# Reading a nanobody interface on acylphosphatase

A tryptophan sits among the helices of this binding site, with aliphatic, polar and charged side chains for company. The target is an acylphosphatase from Gammaproteobacteria, and the binder is a nanobody. All structures and binding effects here are computed, and none has been tested by experiment.

Target sequence: MFLTVLKSRKIVVSGKVQGVYYRASTREVARQLGLTGWVKNMSNGDVEAITCGESADLDALQKWMQTGPDGASVTALQASEVEMQAFSDFSIIR

Starting nanobody: QVQLQESGGGLVQAGGSLRLSCAASGNYFSLLSIGWYRQAPGKEREFVAAINFADSTEYADSVKGRFTISRDNAKNTVYLQMNSLKPEDTAVYYCASGRGRYWGQGTQVTVSS

Backbone model:
Amino acid sequence: MFLTVLKSRKIVVSGKVQGVYYRASTREVARQLGLTGWVKNMSNGDVEAITCGESADLDALQKWMQTGPDGASVTALQASEVEMQAFSDFSIIR
Amino acid sequence: QVQLQESGGGLVQAGGSLRLSCAASGNYFSLLSIGWYRQAPGKEREFVAAINFADSTEYADSVKGRFTISRDNAKNTVYLQMNSLKPEDTAVYYCASGRGRYWGQGTQVTVSS
């Protein structure tokens, strides 16, 4: 069956990832993948996302996040499964 | 937004073949998981086949061995090759992405006995 268990994943990226449309691009990709959650800038310069969806779609977003939009330069990505959280859409938060 | 458009439906005799196409808009086609679903008159919509970004596929038991899903990232298109068609395959076929967040308008497939 195509539909199975939804999971939530925390993804943190480091590098030149703020001020380069990273959050806006992440939201667009996530919405096209049917994922929900949020993305925000962290005070240490990183970008953090909490995402919810099927594993395959989460994997696709994570793969895209390793590169990000053209202006970004990602030097590290950390991902972990987190307690299930439900969201109605995918938001940028401040 | 992802916009999806099906094509390739029609009338075919039992035992025949059709190839359905699902053209997708948007910049991130190669990341999408896209599935085919169908709905016959008086029945609920049912899963047919799906393909993910890594080209892993899944099929409903009723179509295994007869239908093949594939994707062409250069054309932003997913195909459903339907062989050995049976009258019970008659339905409106829909493609969908984003776990059903985005749906096409459907294409009619009619298999005559």
């Amino acid at each position: 069956m195509f539909l199975t268990v939804l999971k939530s994943r925390k993804i943190v990226v480091s590098g030149k990832v703020q001020g380069v449309y990273y959050r806006a691009s992440t939201r667009e990709v996530a919405r096209q993948l049917g994922l929900t959650g949020w993305v925000k800038n962290m005070s240490n310069g990183d970008v953090e996302a909490i995402t919810c969806g099927e594993s395959a779609d989460l994997d696709a977003l994570q793969k895209w996040m390793q590169t990000g939009p053209d202006g970004a330069s990602v030097t590290a990505l950390q991902a972990s499964e987190v307690e299930m959280q439900a969201f109605s859409d995918f938001s940028i938060i401040r | 937004q992802v916009q999806l458009q099906e094509s390739g439906g029609g009338l075919v005799q039992a035992g025949g073949s059709l190839r359905l196409s699902c053209a997708a808009s948007g910049n991130y086609f190669s990341l999408l998981s896209i599935g085919w679903y169908r709905q016959a008159p008086g029945k609920e919509r049912e899963f047919v086949a799906a393909i993910n970004f890594a080209d892993s596929t899944e099929y409903a038991d009723s179509v295994k061995g007869r239908f093949t899903i594939s994707r062409d990232n250069a054309k932003n298109t997913v195909y459903l090759q339907m062989n050995s068609l049976k009258p019970e395959d008659t339905a409106v076929y829909y493609c969908a992405s984003g776990r059903g967040r985005y749906w096409g308008q459907g294409t009619q497939v009619t298999v005559s006995s």

Numbering runs sequentially along each chain. In the binder's CDR1, L31 rests against the target's tryptophan, W64, and S33 hydrogen-bonds to target D57. Binder V2, Y28, L32 and Y102 gather around target Q32, while binder R99 forms a salt bridge with target E54. Each candidate edits the baseline, meaning the best nanobody so far, and is compared with it.

## The loops and their anchor points

Problem: What does S33K/A50L do in CDR1 and CDR2?

Solution: The predicted effect is strongly negative. Binder S33 bonds to target D57 and binder A50 touches target F2, but the candidate cannot be placed reliably. Lysine could complement aspartate, yet either larger side chain may crowd the interface.

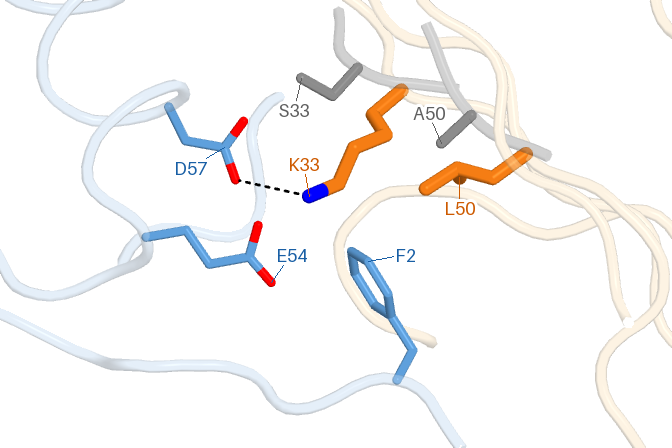
S33K/A50L is shown with old side chains gray, new ones orange, and target F2, E54 and D57 blue. Throughout, dashed lines are the polar contacts of just the one model drawn; the discussion ignores those that don't recur across predictions.

Problem: How does E58M/R101W, in CDR2 and CDR3, fare?

Solution: It is a far poorer predicted binder. The edits replace a glutamate touching target F2 and an arginine near the like-charged target R31. Relieving repulsion sounds useful, but no dependable pose emerges to explain the result.

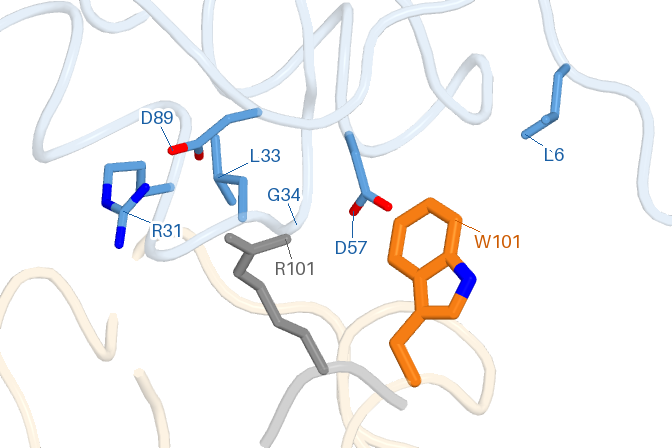
R101W appears with target R31, L33 and G34.

Problem: What follows from G26L/F53L, in CDR1 and CDR2?

Solution: Binding is much less likely, by the model. Binder G26 grazes target Q32, and binder F53 lies across target D59, A60 and K63. The candidate's placement is uncertain; it may miss glycine's flexibility or the ring's broad face.

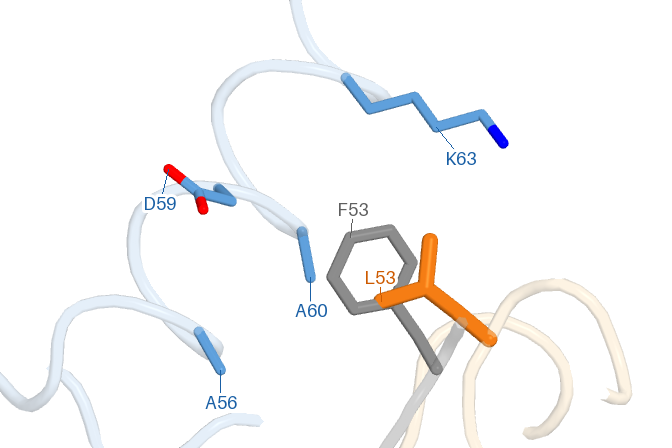
F53L appears with target D59, A60 and K63.

Problem: What about S33V/F53L/R99Y, one edit per loop?

Solution: This candidate is far inferior by the score. It removes the hydroxyl bonding to target D57, the ring over target A60 and the charge pairing with target E54. No convincing pose results, and the three effects cannot be separated.

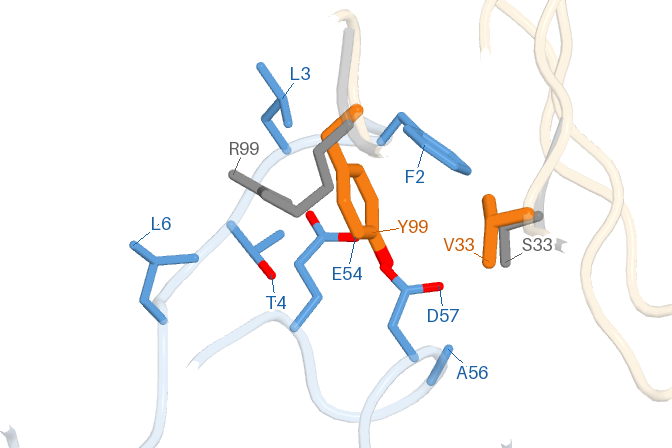
R99Y and S33V are laid onto the baseline pose beside target E54 and D57.

Problem: How does N52D/S56T, within CDR2, compare?

Solution: It is a better predicted binder and becomes the baseline. Binder D52 settles against target A56, which the asparagine only brushes, while binder position 56 makes no lasting contact either way. Closer packing may help, though neither edit is tested alone.

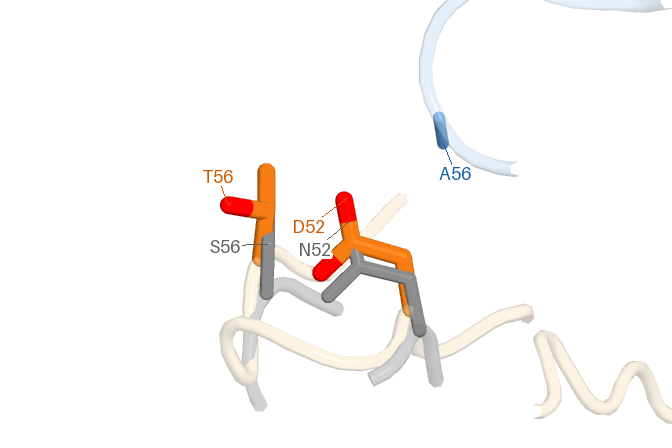
N52D/S56T appears with target A56.

Problem: What does S33D/R101S do in CDR1 and CDR3?

Solution: The model finds binding far less likely. Binder S33 bonds to target D57, so aspartate there may be repelled. Binder R101 touches target G34, which serine may struggle to reach. Without a trustworthy pose, both ideas remain inferences.

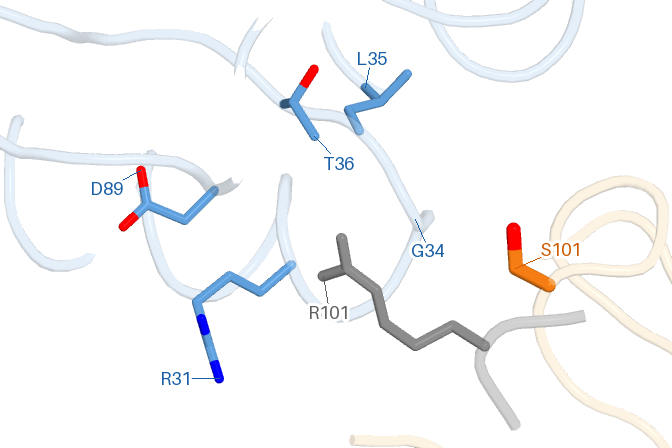
R101S appears with target R31, G34 and T36.

## The helical face and its rim

Problem: How does N27E/D52L/Y102R, spanning all three loops, fare?

Solution: By the score, it is greatly inferior. Binder R102 loses tyrosine's hydrogen bond to the target R31 backbone and its packing against target Q32, and may repel R31. Binder E27 still grazes Q32, and binder L52 adds target F2. The bond from binder S33 to target D57 also disappears.

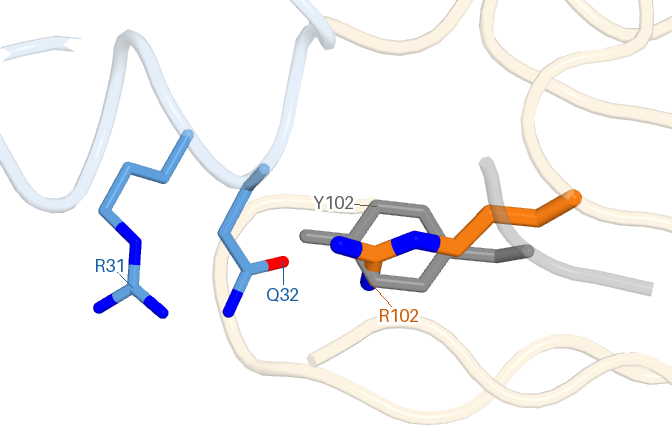
Y102R appears with target R31 and Q32.

Problem: What follows from Y28F/L31D/D52R, in CDR1 and CDR2?

Solution: The predicted effect is sharply negative, and no reliable pose remains. Binder L31 lies against target A60 and W64, a nonpolar patch where a charge is probably costly. The other edits, beside target Q32 and A56, may contribute.

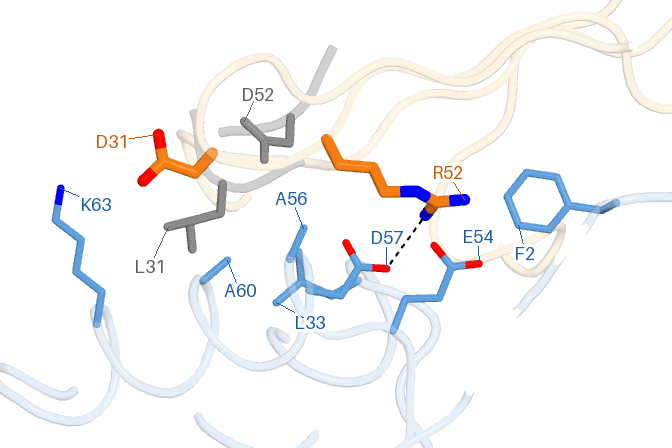
L31D and D52R appear with target L33, A56 and A60.

Problem: What about D52L/G98F, in CDR2 and CDR3?

Solution: It makes a much poorer predicted binder. Neither new side chain holds a contact, and binder V2 and S33 lose their interactions with target Q32 and D57. Binder G98 skims target Q32, L33 and G34, perhaps leaving no room for a ring.

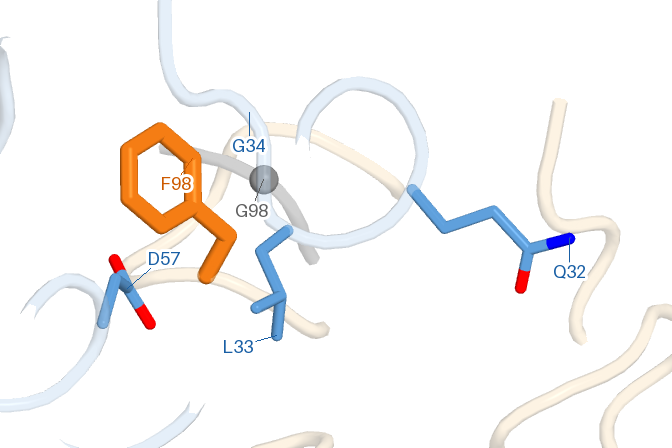
G98F appears with target Q32, L33, G34 and D57.

Problem: How does Y28F/L31A/R101G, in CDR1 and CDR3, compare?

Solution: It is far less likely to bind, by the model. The edits trim side chains touching target V29 and Q32, A60 and W64, and G34, respectively. Lost packing may explain why the candidate has no clear placement.

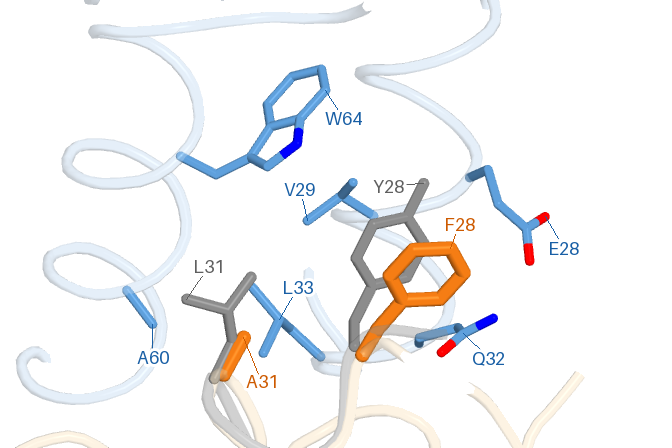
Y28F and L31A are laid onto the baseline pose near target V29, Q32 and W64.

## Around target E54 and D57

Problem: What does Y28W/D52Y/R99M do across the three loops?

Solution: The predicted effect is negative. Binder W28 adds target W64, binder Y52 adds target F2, and the framework gains contacts with the target's N-terminus. Binder M99 touches target T4, L6 and E54 without arginine's salt bridge, and binder S33 loses its hydrogen bond. Wider packing evidently need not improve the prediction.

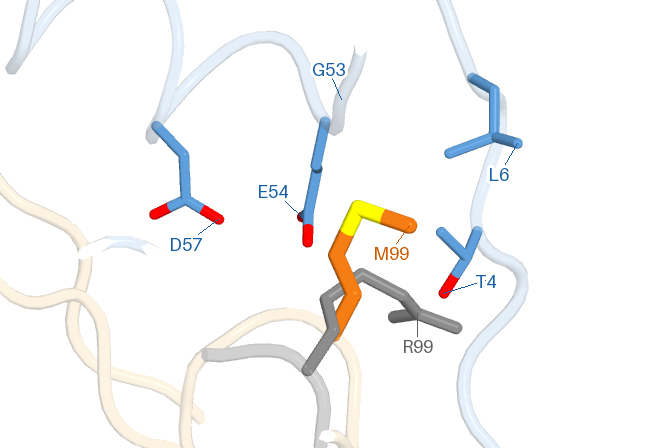
R99M appears with target T4, L6 and E54.

Problem: How does A54D/D55S/R99G, in CDR2 and CDR3, fare?

Solution: It is superior by the score, so all three edits enter the baseline. Binder D54 newly grazes target K63, a plausible charge attraction, while binder position 55 stays out of contact. Binder G99 gives up the salt bridge to target E54. Elsewhere, binder N27 gains a backbone hydrogen bond to target Q32, binder S33 loses its bond to target D57, and binder R101 no longer sits close to target R31. The loops may be settling differently, but no single edit can take the credit.

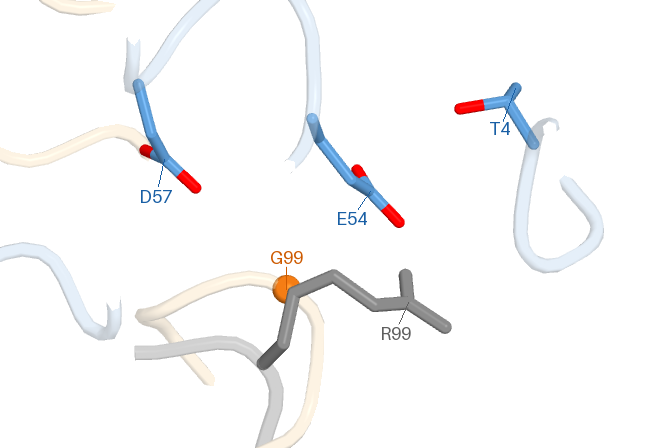
R99G appears with target T4, E54 and D57.

## Around target W64 and V29

Problem: What follows from L31F/D52E, in CDR1 and CDR2?

Solution: The candidate is a poorer predicted binder. Binder F31 keeps target A60 and W64 and adds K63, while binder E52 firms up a now faint contact with target A56. These contacts do not explain the decline.

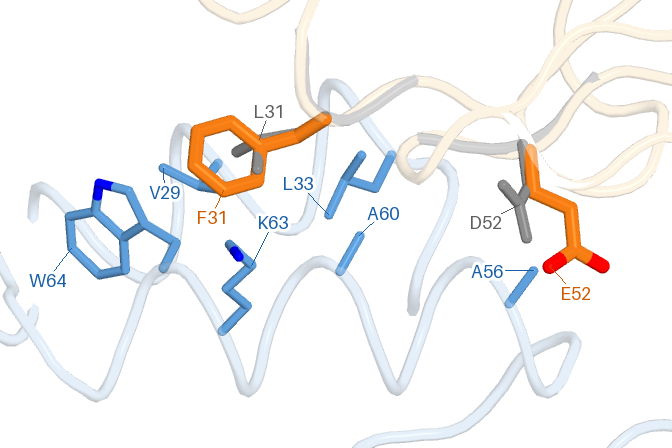
L31F/D52E appears with target A56, A60, K63 and W64.

Problem: What about L31V/G98T/G99R, in CDR1 and CDR3?

Solution: Modelled binding becomes much less likely. Binder R99 forms salt bridges with target E54 and D57, but the pose shifts. Binder V31 trades target A60 for V29 and L33, binder T98 holds no contact, and binder Y102 loses its bond to target R31. The rearrangement may cost more than the bridges return.

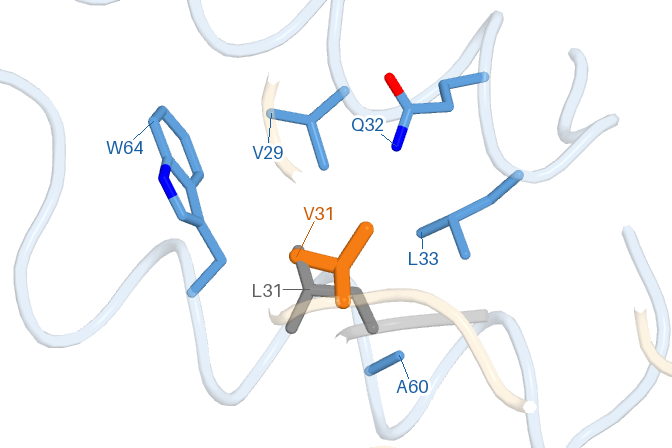
L31V appears with target V29, L33, A60 and W64.

Problem: How does Y28F/R101S, in CDR1 and CDR3, compare?

Solution: It is inferior by the score. Binder F28 retains target V29 and Q32 and adds E28, whereas binder S101 keeps only a trace of arginine's contact with target G34. Either the missing tyrosine hydroxyl or the shorter reach could matter.

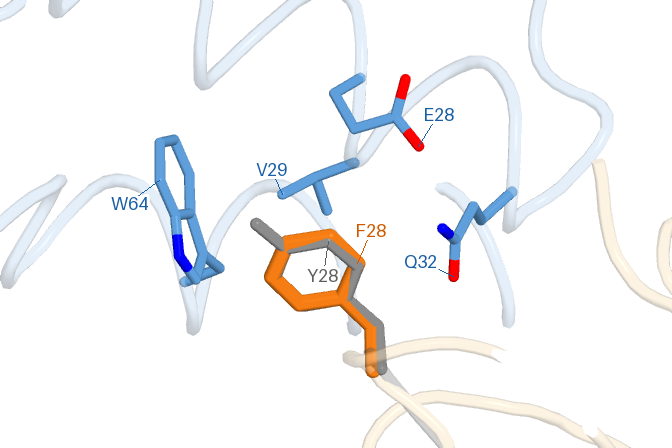
Y28F appears with target E28, V29 and Q32.

Problem: What does Y28R/S33G do within CDR1?

Solution: Its predicted effect is large and negative. The edits remove the ring against target V29 and Q32 and a serine skimming target A56 and D57. Lost aromatic packing or a looser loop could explain the absence of a credible pose.

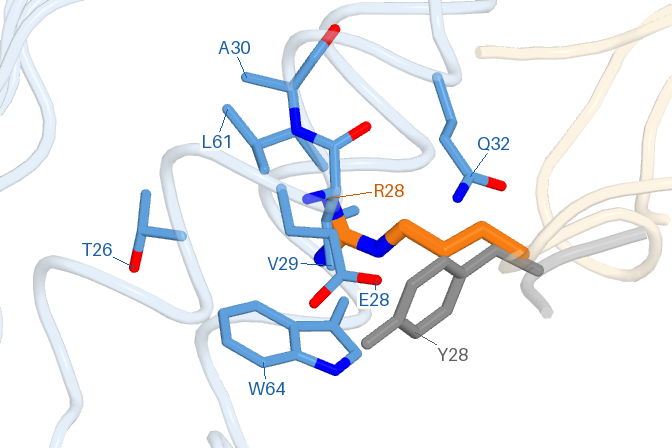
Y28R is laid onto the baseline pose beside target V29, Q32 and W64.

## The whole interface

The best design carries N52D/A54D/D55S/S56T/R99G. It is a far better predicted binder than the starting nanobody, with a confidently modelled interface.

Final sequence: QVQLQESGGGLVQAGGSLRLSCAASGNYFSLLSIGWYRQAPGKEREFVAAIDFDSTTEYADSVKGRFTISRDNAKNTVYLQMNSLKPEDTAVYYCASGGGRYWGQGTQVTVSS

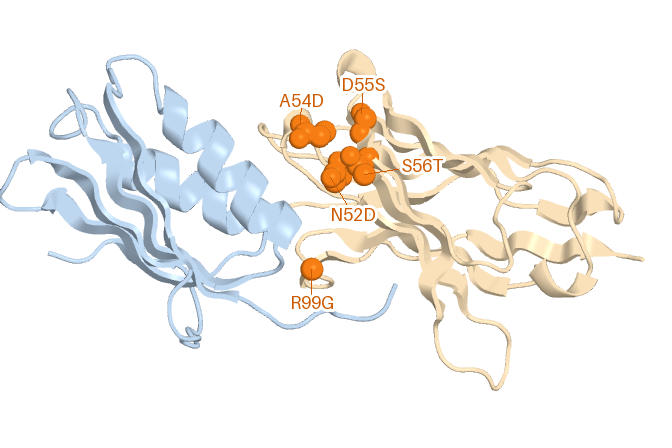
The final complex shows the target in pale blue, the binder in pale orange, and side chains that differ from the start as orange spheres.

The predictions favor a binder that surrounds target Q32 with V2, the N27 backbone and tyrosines at 28 and 102, the latter also bonding to the target R31 backbone. They favor binder L31, a medium-sized hydrophobe, against target A60 and W64, aromatic binder F53 across target D59, A60 and K63, and the long binder R101 beside target G34.

Around these contacts, the preferred binder has aspartates at 52 and 54, serine at 33, and glycines at 98 and 99; a salt bridge to target E54 appears dispensable. Because every candidate combines edits, these preferences are inferences. They argue against charge at binder 28, 31 or 33, bulk at 98, and extra contacts gained at the expense of the Y102 hydrogen bond.